# A helical minibinder against a Knr4/Smi1-like protein

The target was a Knr4/Smi1-like domain-containing protein from Burkholderiaceae, possibly a single domain of it: MTDFTTLLGAGFHRNAPSTPAAIASLETSLCASLPPNYKDLLLWSDGGEGEVGDLYLALWTVEQIVELNALYSITKRVGHGFVGIGTDGGDYCFALDLRGGERFVVVPLGALTEDEIKPLARDLVDGLTSIRDGGITGDDL

The starting binder had 64 residues: MSPRELYYLRMARQFLKKALFLIGEIKEAKERGEDTEEEEEVARKFIRLSELNLEKVEELEAAQ

Co-folded model of the target and the binder:
């Protein structure tokens, strides 16, 4: 089990954990299986926000993921298996690209298109670790 | 202003920007004679989300 308290740090405002049932419902809504490390994060905190490394990290709750992916039409604009999971508190959407792995990526909210996607890390935990350690900064978004 | 207050304010701005963008698309679709009822509902939801985030900012300021 990843130590999310250490990974996200004291600047991150933790929510109550999600539940296995809520996560299963989310997977059904997305028509996709979520990576185990992201499910572990949701079971530690259903979303949350705060300063992590040099970024403000805003992770959506399970309910927000369903609502905002639909309202922004992310599946229609980018494709099935591309799942928005949060923002930098500004113009950039953090997402998981599940179409060929579990890459942690970023895309501008104003340009939700394939050619604007930037890969950040091979998975969420590597991405969060790099954010914490200063390997990913605002210059990378 | 705290980082948390700034987050909610920025989210309110982002949701409003999206609503305004959709309103422009709705106007064009109406000019083409298209039914825009569903798109109008989406725009109203973004406006509501903007308002909820502004209410959160007010709650955080009142708690200080």
């Amino acid at each position: 089990m990843t130590d999310f308290t250490t990974l996200l740090g004291a600047g991150f405002h933790r929510n109550a954990p999600s539940t296995p049932a809520a996560i299963a419902s989310l997977e059904t809504s997305l028509c996709a299986s979520l990576p185990p490390n992201y499910k572990d994060l949701l079971l530690w905190s259903d979303g949350g926000e705060g300063e992590v490394g040099d970024l403000y990290l805003a992770l959506w709750t399970v309910e927000q993921i369903v609502e905002l992916n639909a309202l922004y039409s992310i599946t229609k604009r980018v494709g099935h298996g591309f799942v928005g999971i949060g923002t930098d508190g500004g113009d950039y959407c953090f997402a998981l690209d599940l179409r060929g792995g579990e890459r942690f990526v970023v895309v501008p909210l104003g340009a939700l298109t394939e050619d604007e996607i930037k890969p950040l890390a091979r998975d969420l935990v590597d991405g969060l670790t790099s954010i914490r350690d200063g390997g990913i900064t605002g210059d990378d978004l | 202003m705290s980082p948390r207050e700034l987050y909610y304010l920025r989210m309110a701005r982002q949701f409003l920007k999206k609503a305004l963008f959709l309103i422009g698309e709705i106007k064009e679709a109406k000019e083409r004679g298209e039914d825009t009822e569903e798109e109008e509902e989406v725009a109203r939801k973004f406006i509501r989300l903007s308002e909820l985030n502004l209410e959160k900012v007010e709650e955080l300021e009142a708690a200080q």

The site on the target spanned strands (Glu49, Glu51, Tyr56, Ala58, Thr87), loops (His13, Gly89, Gly90, Asp91, Leu109, Gly110) and a helical patch (Glu67, Leu68, Leu71, Tyr72). The binder's first helix reached across all three, while its second lay against the helical patch.

All structures and binding effects here were computed, and only experiments could confirm them. Each round mutated the best design so far, called the reference, and was judged against it.

## The Asp91 loop and the helical patch

In round 1, upon mutation of glutamine 14 to arginine, the complex was predicted to form about as readily. The glutamine had hydrogen-bonded to the target's Asp91. The arginine made a salt bridge there, lay against the target's Gly90 and hydrogen-bonded to its backbone, while binder Leu49 settled against target Glu67. The extra contacts brought no clear gain, and the starting design remained the reference.

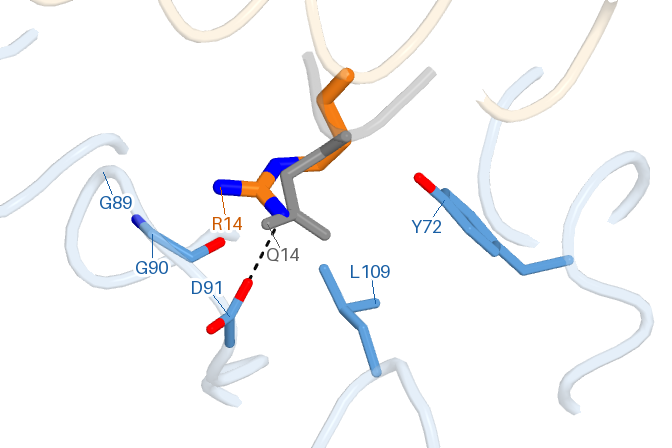
Glutamine 14 (gray) to arginine (orange), with target residues in blue, including Gly90 and Asp91. Only one of the repeated predictions is pictured each time, with dashes for its possible hydrogen bonds; some don't hold up in repeat predictions, and the text doesn't count them.

The round 2 variant, arginine 13 to glutamine with phenylalanine 46 to tyrosine, was predicted to bind worse. Binder Arg13 had made no lasting contact, whereas Phe46 had rested on the target's Leu71 and Tyr72. The variant could not be placed reliably. A hydroxyl may be unwelcome in that hydrophobic contact, but neither mutation was tested alone.

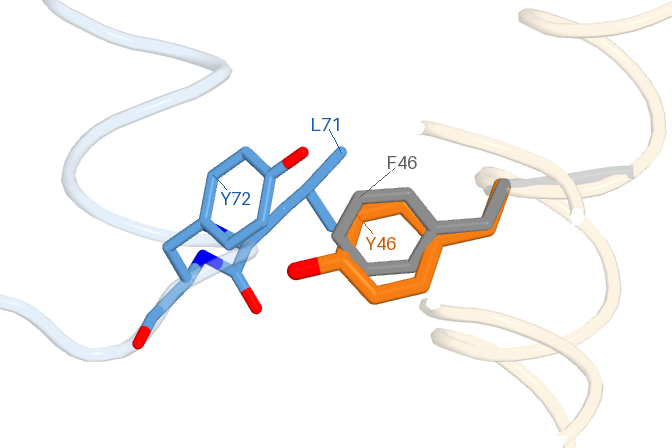
Phenylalanine 46 to tyrosine, laid onto the earlier pose, beside target Leu71 and Tyr72.

In round 3, valine 42 to tyrosine with leucine 49 to phenylalanine made the modelled binder stick less tightly. Val42 had sat on the target's Leu71, and Leu49 had only grazed its Glu67, Leu68 and Leu71. Two added rings may have crowded this patch, though there was no dependable structure to check.

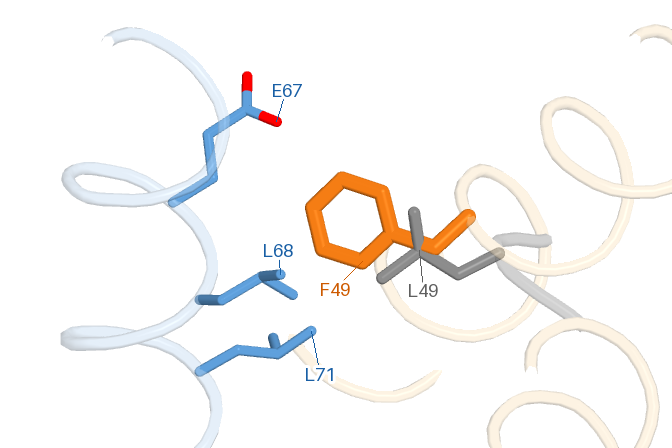
Leucine 49 to phenylalanine, with target Glu67, Leu68 and Leu71.

With phenylalanine 46 to valine, in round 4, predicted recognition of the target was poorer than in the reference. The binding geometry became uncertain. A short, branched valine probably could not cover the target's Leu71 and Tyr72 as the ring had.

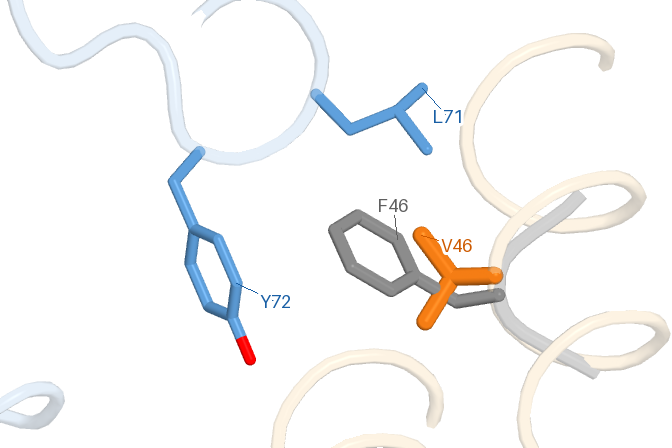
Phenylalanine 46 to valine, superposed on the earlier pose, near target Leu71 and Tyr72.

Upon mutation of leucine 49 to phenylalanine alone, in round 5, the complex was expected to form less readily. Again no convincing arrangement emerged, so this half of round 3 was harmful by itself. Leucine's light contact with the target helix apparently did not mean there was room for a rigid ring.

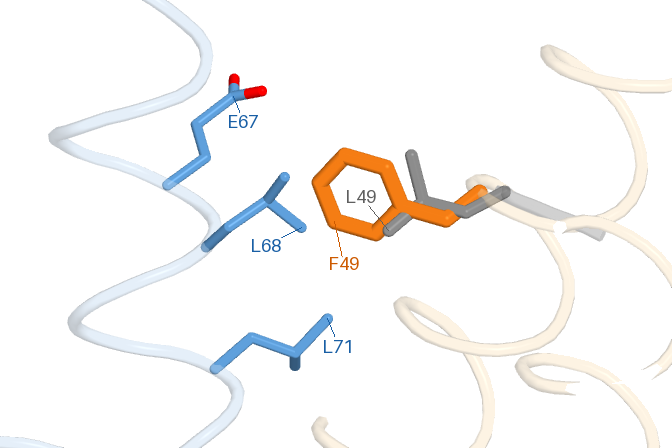
Leucine 49 to phenylalanine, shown with the target's Glu67, Leu68 and Leu71.

The phenylalanine 15 to tyrosine variant of round 6 was predicted to bind far better, and it became the reference. Both rings lay against the target's Leu68, and the new contact came elsewhere, between binder Met11 and target Gly89. The hydroxyl had no identified partner on the target. It may have subtly reseated the first helix, but the contacts did not fully explain so large a gain.

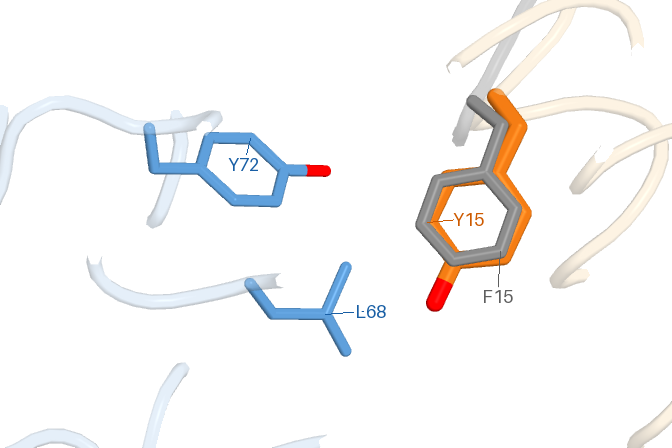
Phenylalanine 15 to tyrosine, beside target Leu68 and Tyr72.

In round 7, glutamine 14 to arginine, now alongside Tyr15, loosened the binder's predicted hold and was not kept. The hydrogen bond to the target's Asp91 became a salt bridge, with packing against that residue and target Leu109. These contacts looked favorable and did not account for the loss.

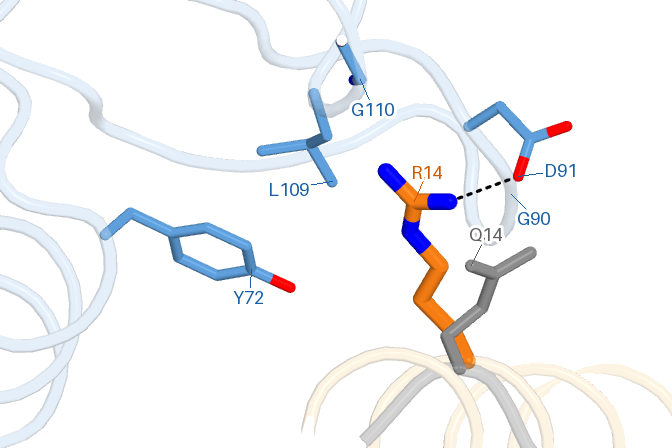
Glutamine 14 to arginine, with target residues including Asp91 and Leu109.

With tyrosine 15 back to phenylalanine and valine 42 to proline, in round 8, computed recognition was far poorer than in the reference. Phe15 still met the target's Leu68, but binder Met11 left target Gly89, and Pro42 scarcely reached target Leu71. The reversion undid a large gain, and proline tends to disrupt a helix, although its share could not be separated.

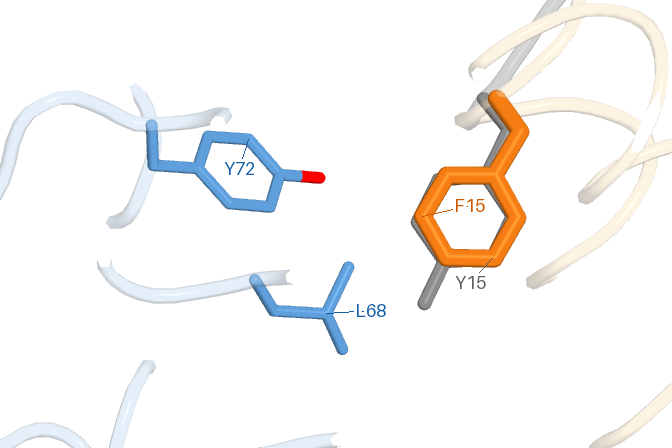
Tyrosine 15 to phenylalanine, next to target Leu68 and Tyr72.

## The strand surface and the contacts beyond it

Upon mutation of tyrosine 7 to phenylalanine, in round 9, the modelled complex formed more readily, and Phe7 joined Tyr15 in the reference. Either ring contacted the target's Glu49, Tyr56, Ala58 and Gly89. With the partners unchanged, one plausible reading was that the tyrosine hydroxyl had been shielded from water without gaining a hydrogen bond in return.

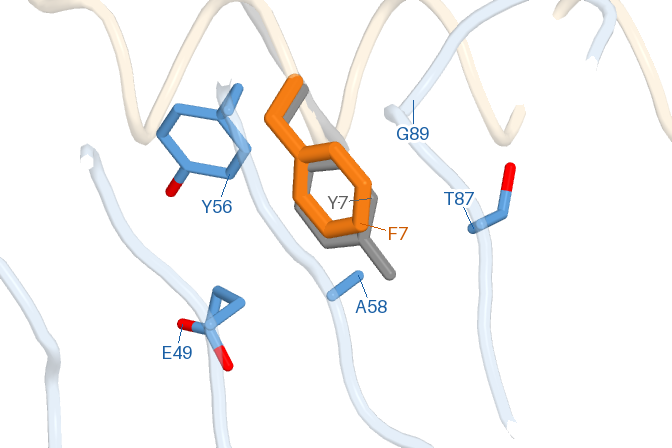
Tyrosine 7 to phenylalanine, among target Glu49, Tyr56, Ala58, Thr87 and Gly89.

The glutamine 14 to arginine variant of this new reference, in round 10, was expected to bind far worse. Gln14 by now only brushed the target's Gly90 and Asp91. Arginine formed its salt bridge to Asp91, but the binder shifted, its Met11 leaving target Thr87 and its Val42 leaving target Leu71. The ion pair seemed to come at the expense of packing on both helices.

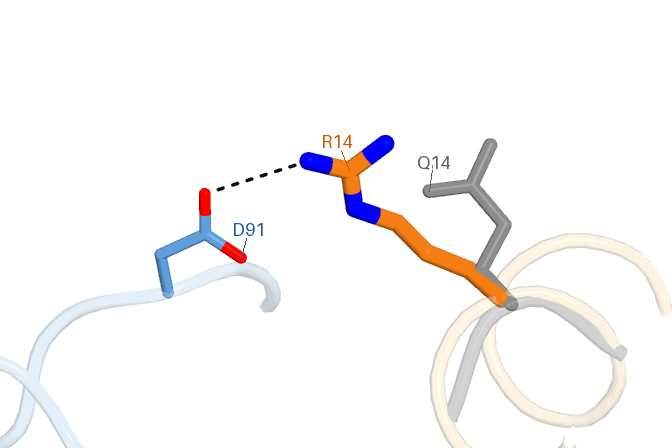
Glutamine 14 to arginine near target Asp91, with the old binder laid onto the new pose.

Put simply, phenylalanine 7 to asparagine, in round 11, made the modelled binder stick far less tightly. Asparagine hydrogen-bonded to the target's Glu49 and still touched its Tyr56, but no longer reached its Ala58 or Gly89. Binder Met11 also lost target Thr87. A small polar group was apparently a poor substitute for a broad nonpolar face.

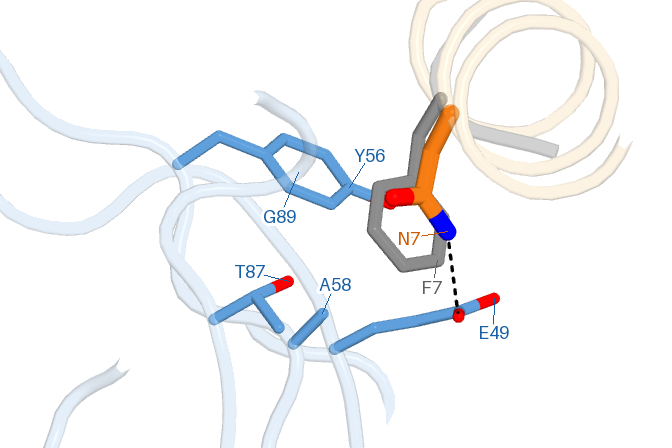
Phenylalanine 7 to asparagine, with target Glu49, Tyr56, Ala58, Thr87 and Gly89.

With arginine 4 to lysine and phenylalanine 46 to histidine, in round 12, predicted recognition was far poorer than in the reference. Arg4 had leaned on the target's His13 and paired with its Glu49, while Phe46 had covered its Leu71 and Tyr72. No trustworthy pose remained. Lysine lacks arginine's flat guanidinium group, and histidine is smaller and more polar than phenylalanine, so either could have contributed.

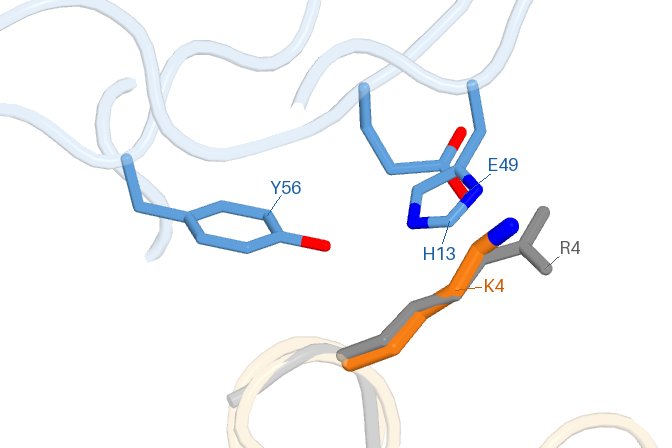
Arginine 4 to lysine, laid onto the earlier pose, by target His13, Glu49 and Tyr56.

Upon mutation of glutamine 14 to arginine and lysine 45 to arginine, in round 13, the complex was predicted to form far less readily. The binder docked differently. Arg14 paired with the target's Asp91, and binder residue 45 exchanged its packing on target Leu71 for a hydrogen bond to the backbone of target Leu109. Since Arg14 alone had fared badly on this reference, the result said little about Arg45.

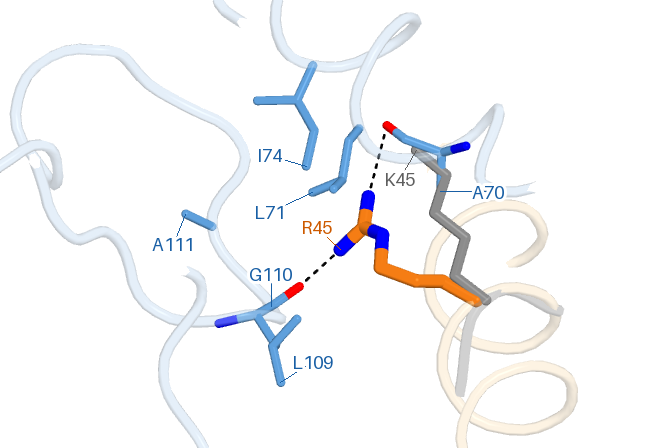
Lysine 45 to arginine, with the old binder laid onto the new pose and target residues including Leu71 and Leu109.

The phenylalanine 7 to isoleucine variant of round 14 was computed to bind worse, so Phe7 stayed. Of the ring's partners, isoleucine kept only target Tyr56. Binder Gln14 gained contact with target Leu109, but the binder's Pro3, Met11 and Tyr15 lost the target's Glu51, Thr87 and Leu68, respectively. Hydrophobicity alone seemed insufficient here, and the flat ring probably helped seat the whole helix.

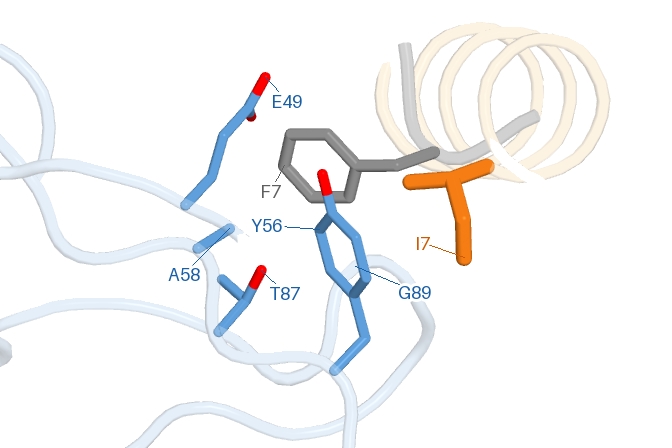
Phenylalanine 7 to isoleucine, amid target Glu49, Tyr56, Ala58, Thr87 and Gly89.

## Side chains around Asp91, Tyr72 and Glu67

In round 15, glutamine 14 to arginine with lysine 18 to aspartate tightened the binder's predicted hold, and both were carried forward. Arg14 made a salt bridge to the target's Asp91 and lay on its Leu109. Lys18 had touched target Tyr72 while sitting near the like charge of target Arg77. Asp18 kept that packing, added a hydrogen bond to Tyr72 and removed the repulsion, although binder Tyr8 lost its packing on target Glu49.

This variant differed from that of round 10 only by Asp18, so the aspartate made the difference when Arg14 was present. Whether Arg14 itself improved on glutamine remained open, because Asp18 was never tried without it.

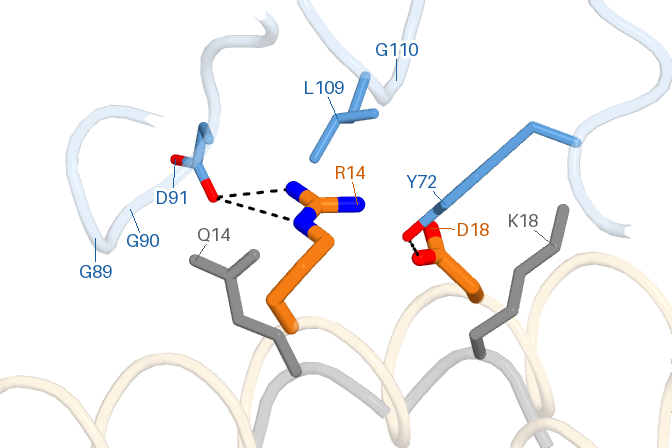
Glutamine 14 to arginine and lysine 18 to aspartate, with target residues including Tyr72, Asp91 and Leu109.

With glutamate 31 to arginine and lysine 45 to arginine, in round 16, predicted recognition improved, and this variant became the reference. Arg45 kept lysine's contact with the target's Leu71 and added packing and a salt bridge with its Glu67. Binder Phe7 gained target Thr87, and binder Tyr8 regained its packing on target Glu49. Position 31 had no stable target contact before or after. The new salt bridge was the most visible explanation, but an indirect effect of Arg31 could not be excluded.

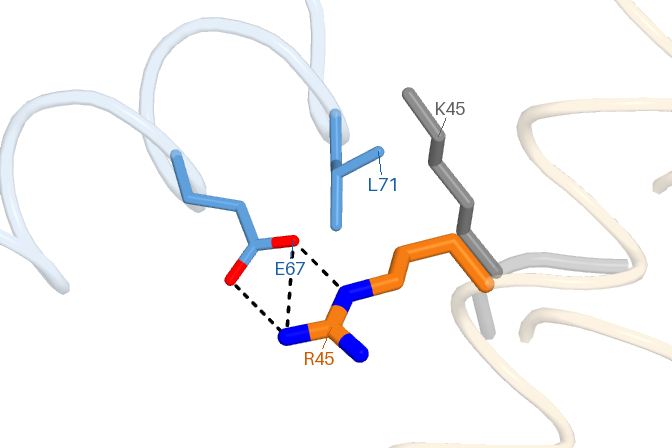
Lysine 45 to arginine, beside target Glu67 and Leu71.

Upon mutation of arginine 14 to tyrosine, in round 17, the modelled complex formed far less readily. The ring rested on the target's Gly90 and Asp91, giving up the salt bridge and the contact with target Leu109. Binder Pro3 came away from target Glu51 and Tyr56, and binder Met11 from target Thr87. In this setting, a flexible cation seemed to suit the loop much better than a neutral ring.

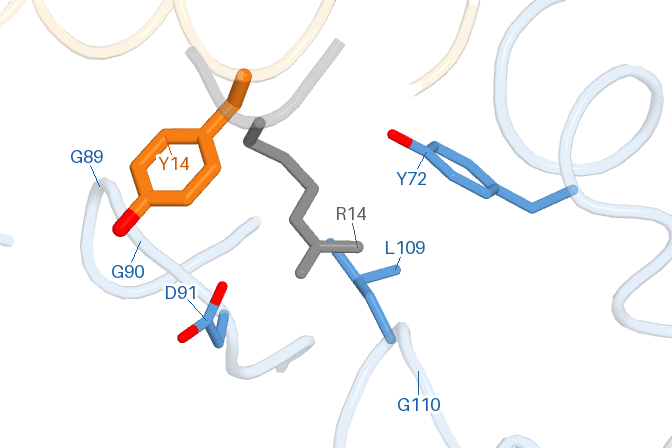
Arginine 14 to tyrosine, with target residues including Gly90, Asp91 and Leu109.

The round 18 variant, arginine 10 to glutamate with tyrosine 15 to asparagine, was predicted to bind far worse. Arg10 had only skimmed the target's Gly89, while Tyr15 had covered its Leu68. The variant's position on the target was unresolved. Removing the ring and placing an acid near the target's Asp91 loop were both plausible causes.

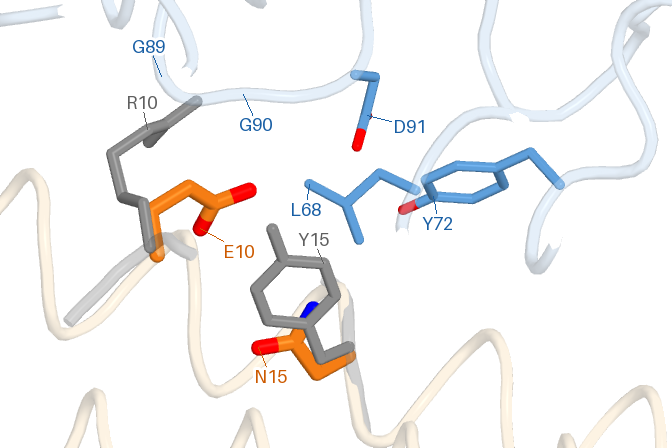
Arginine 10 to glutamate and tyrosine 15 to asparagine, with target residues including Leu68, Gly89 and Asp91.

In round 19, proline 3 to phenylalanine with arginine 10 to tyrosine made the modelled binder stick far less tightly. Phe3 kept the target's Glu51 but lost its Tyr56. Tyr10 lay along target Gly89 and Gly90 and hydrogen-bonded to target Asp91. Meanwhile, binder Phe7 and Met11 lost target Thr87, and binder Arg14 lost target Leu109. One or both new rings may have displaced more valuable packing.

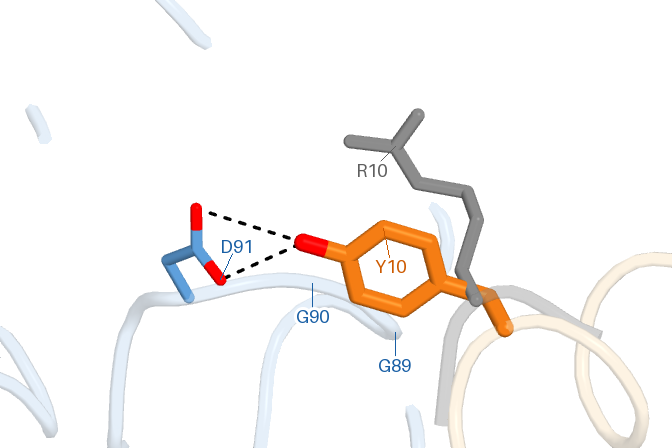
Arginine 10 to tyrosine, by target Gly89, Gly90 and Asp91.

## The interface as a whole

The best design came from round 16 and was predicted to bind far better than the start. It carried Phe7, Arg14, Tyr15, Asp18, Arg31 and Arg45.

Its sequence was: MSPRELFYLRMARRYLKDALFLIGEIKEAKRRGEDTEEEEEVARRFIRLSELNLEKVEELEAAQ

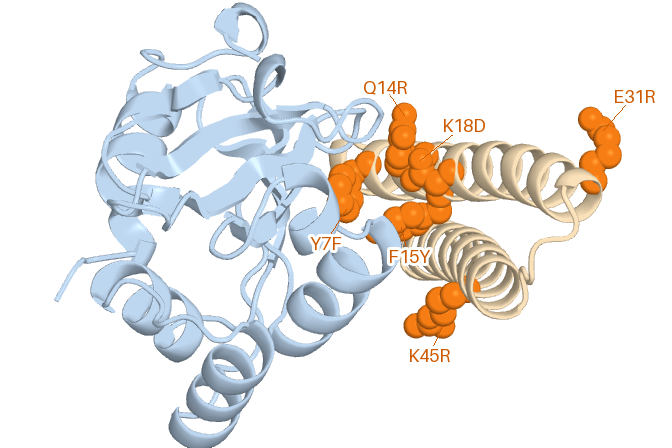
The final complex, with the target pale blue, the binder pale orange and side chains that differ from the start as orange spheres.

The predictions favored aromatic anchors at three binder positions. Position 7, over the target's strands, did best with phenylalanine, ahead of tyrosine, isoleucine and asparagine. Position 15, on target Leu68, strongly preferred tyrosine to phenylalanine, so the same hydroxyl had opposite effects at the two sites. Position 46, on target Leu71 and Tyr72, favored keeping phenylalanine. Around these, the best model had binder Pro3 on target Glu51 and Tyr56, binder Arg4 and Tyr8 at target Glu49, binder Met11 on target Thr87 and Gly89, and a compact binder Val42 on target Leu71.

For charged residues, the predictions favored combinations. Arginine at binder position 14, facing target Asp91, belonged to an improved design only once aspartate replaced the lysine at 18, near target Tyr72 and Arg77. Arginine at 45, facing target Glu67, was favored on that background, together with Arg31.

They argued against shrinking the aromatic anchors, putting phenylalanine at binder position 49 or tyrosine at 14, and combining Arg14 with Lys18. Rings at 3, 10 or 42, proline at 42 and glutamate at 10 were also suspect, though tested only in pairs. A new salt bridge or hydrogen bond did not improve predicted binding when the binder shifted or gave up much of its packing to make it.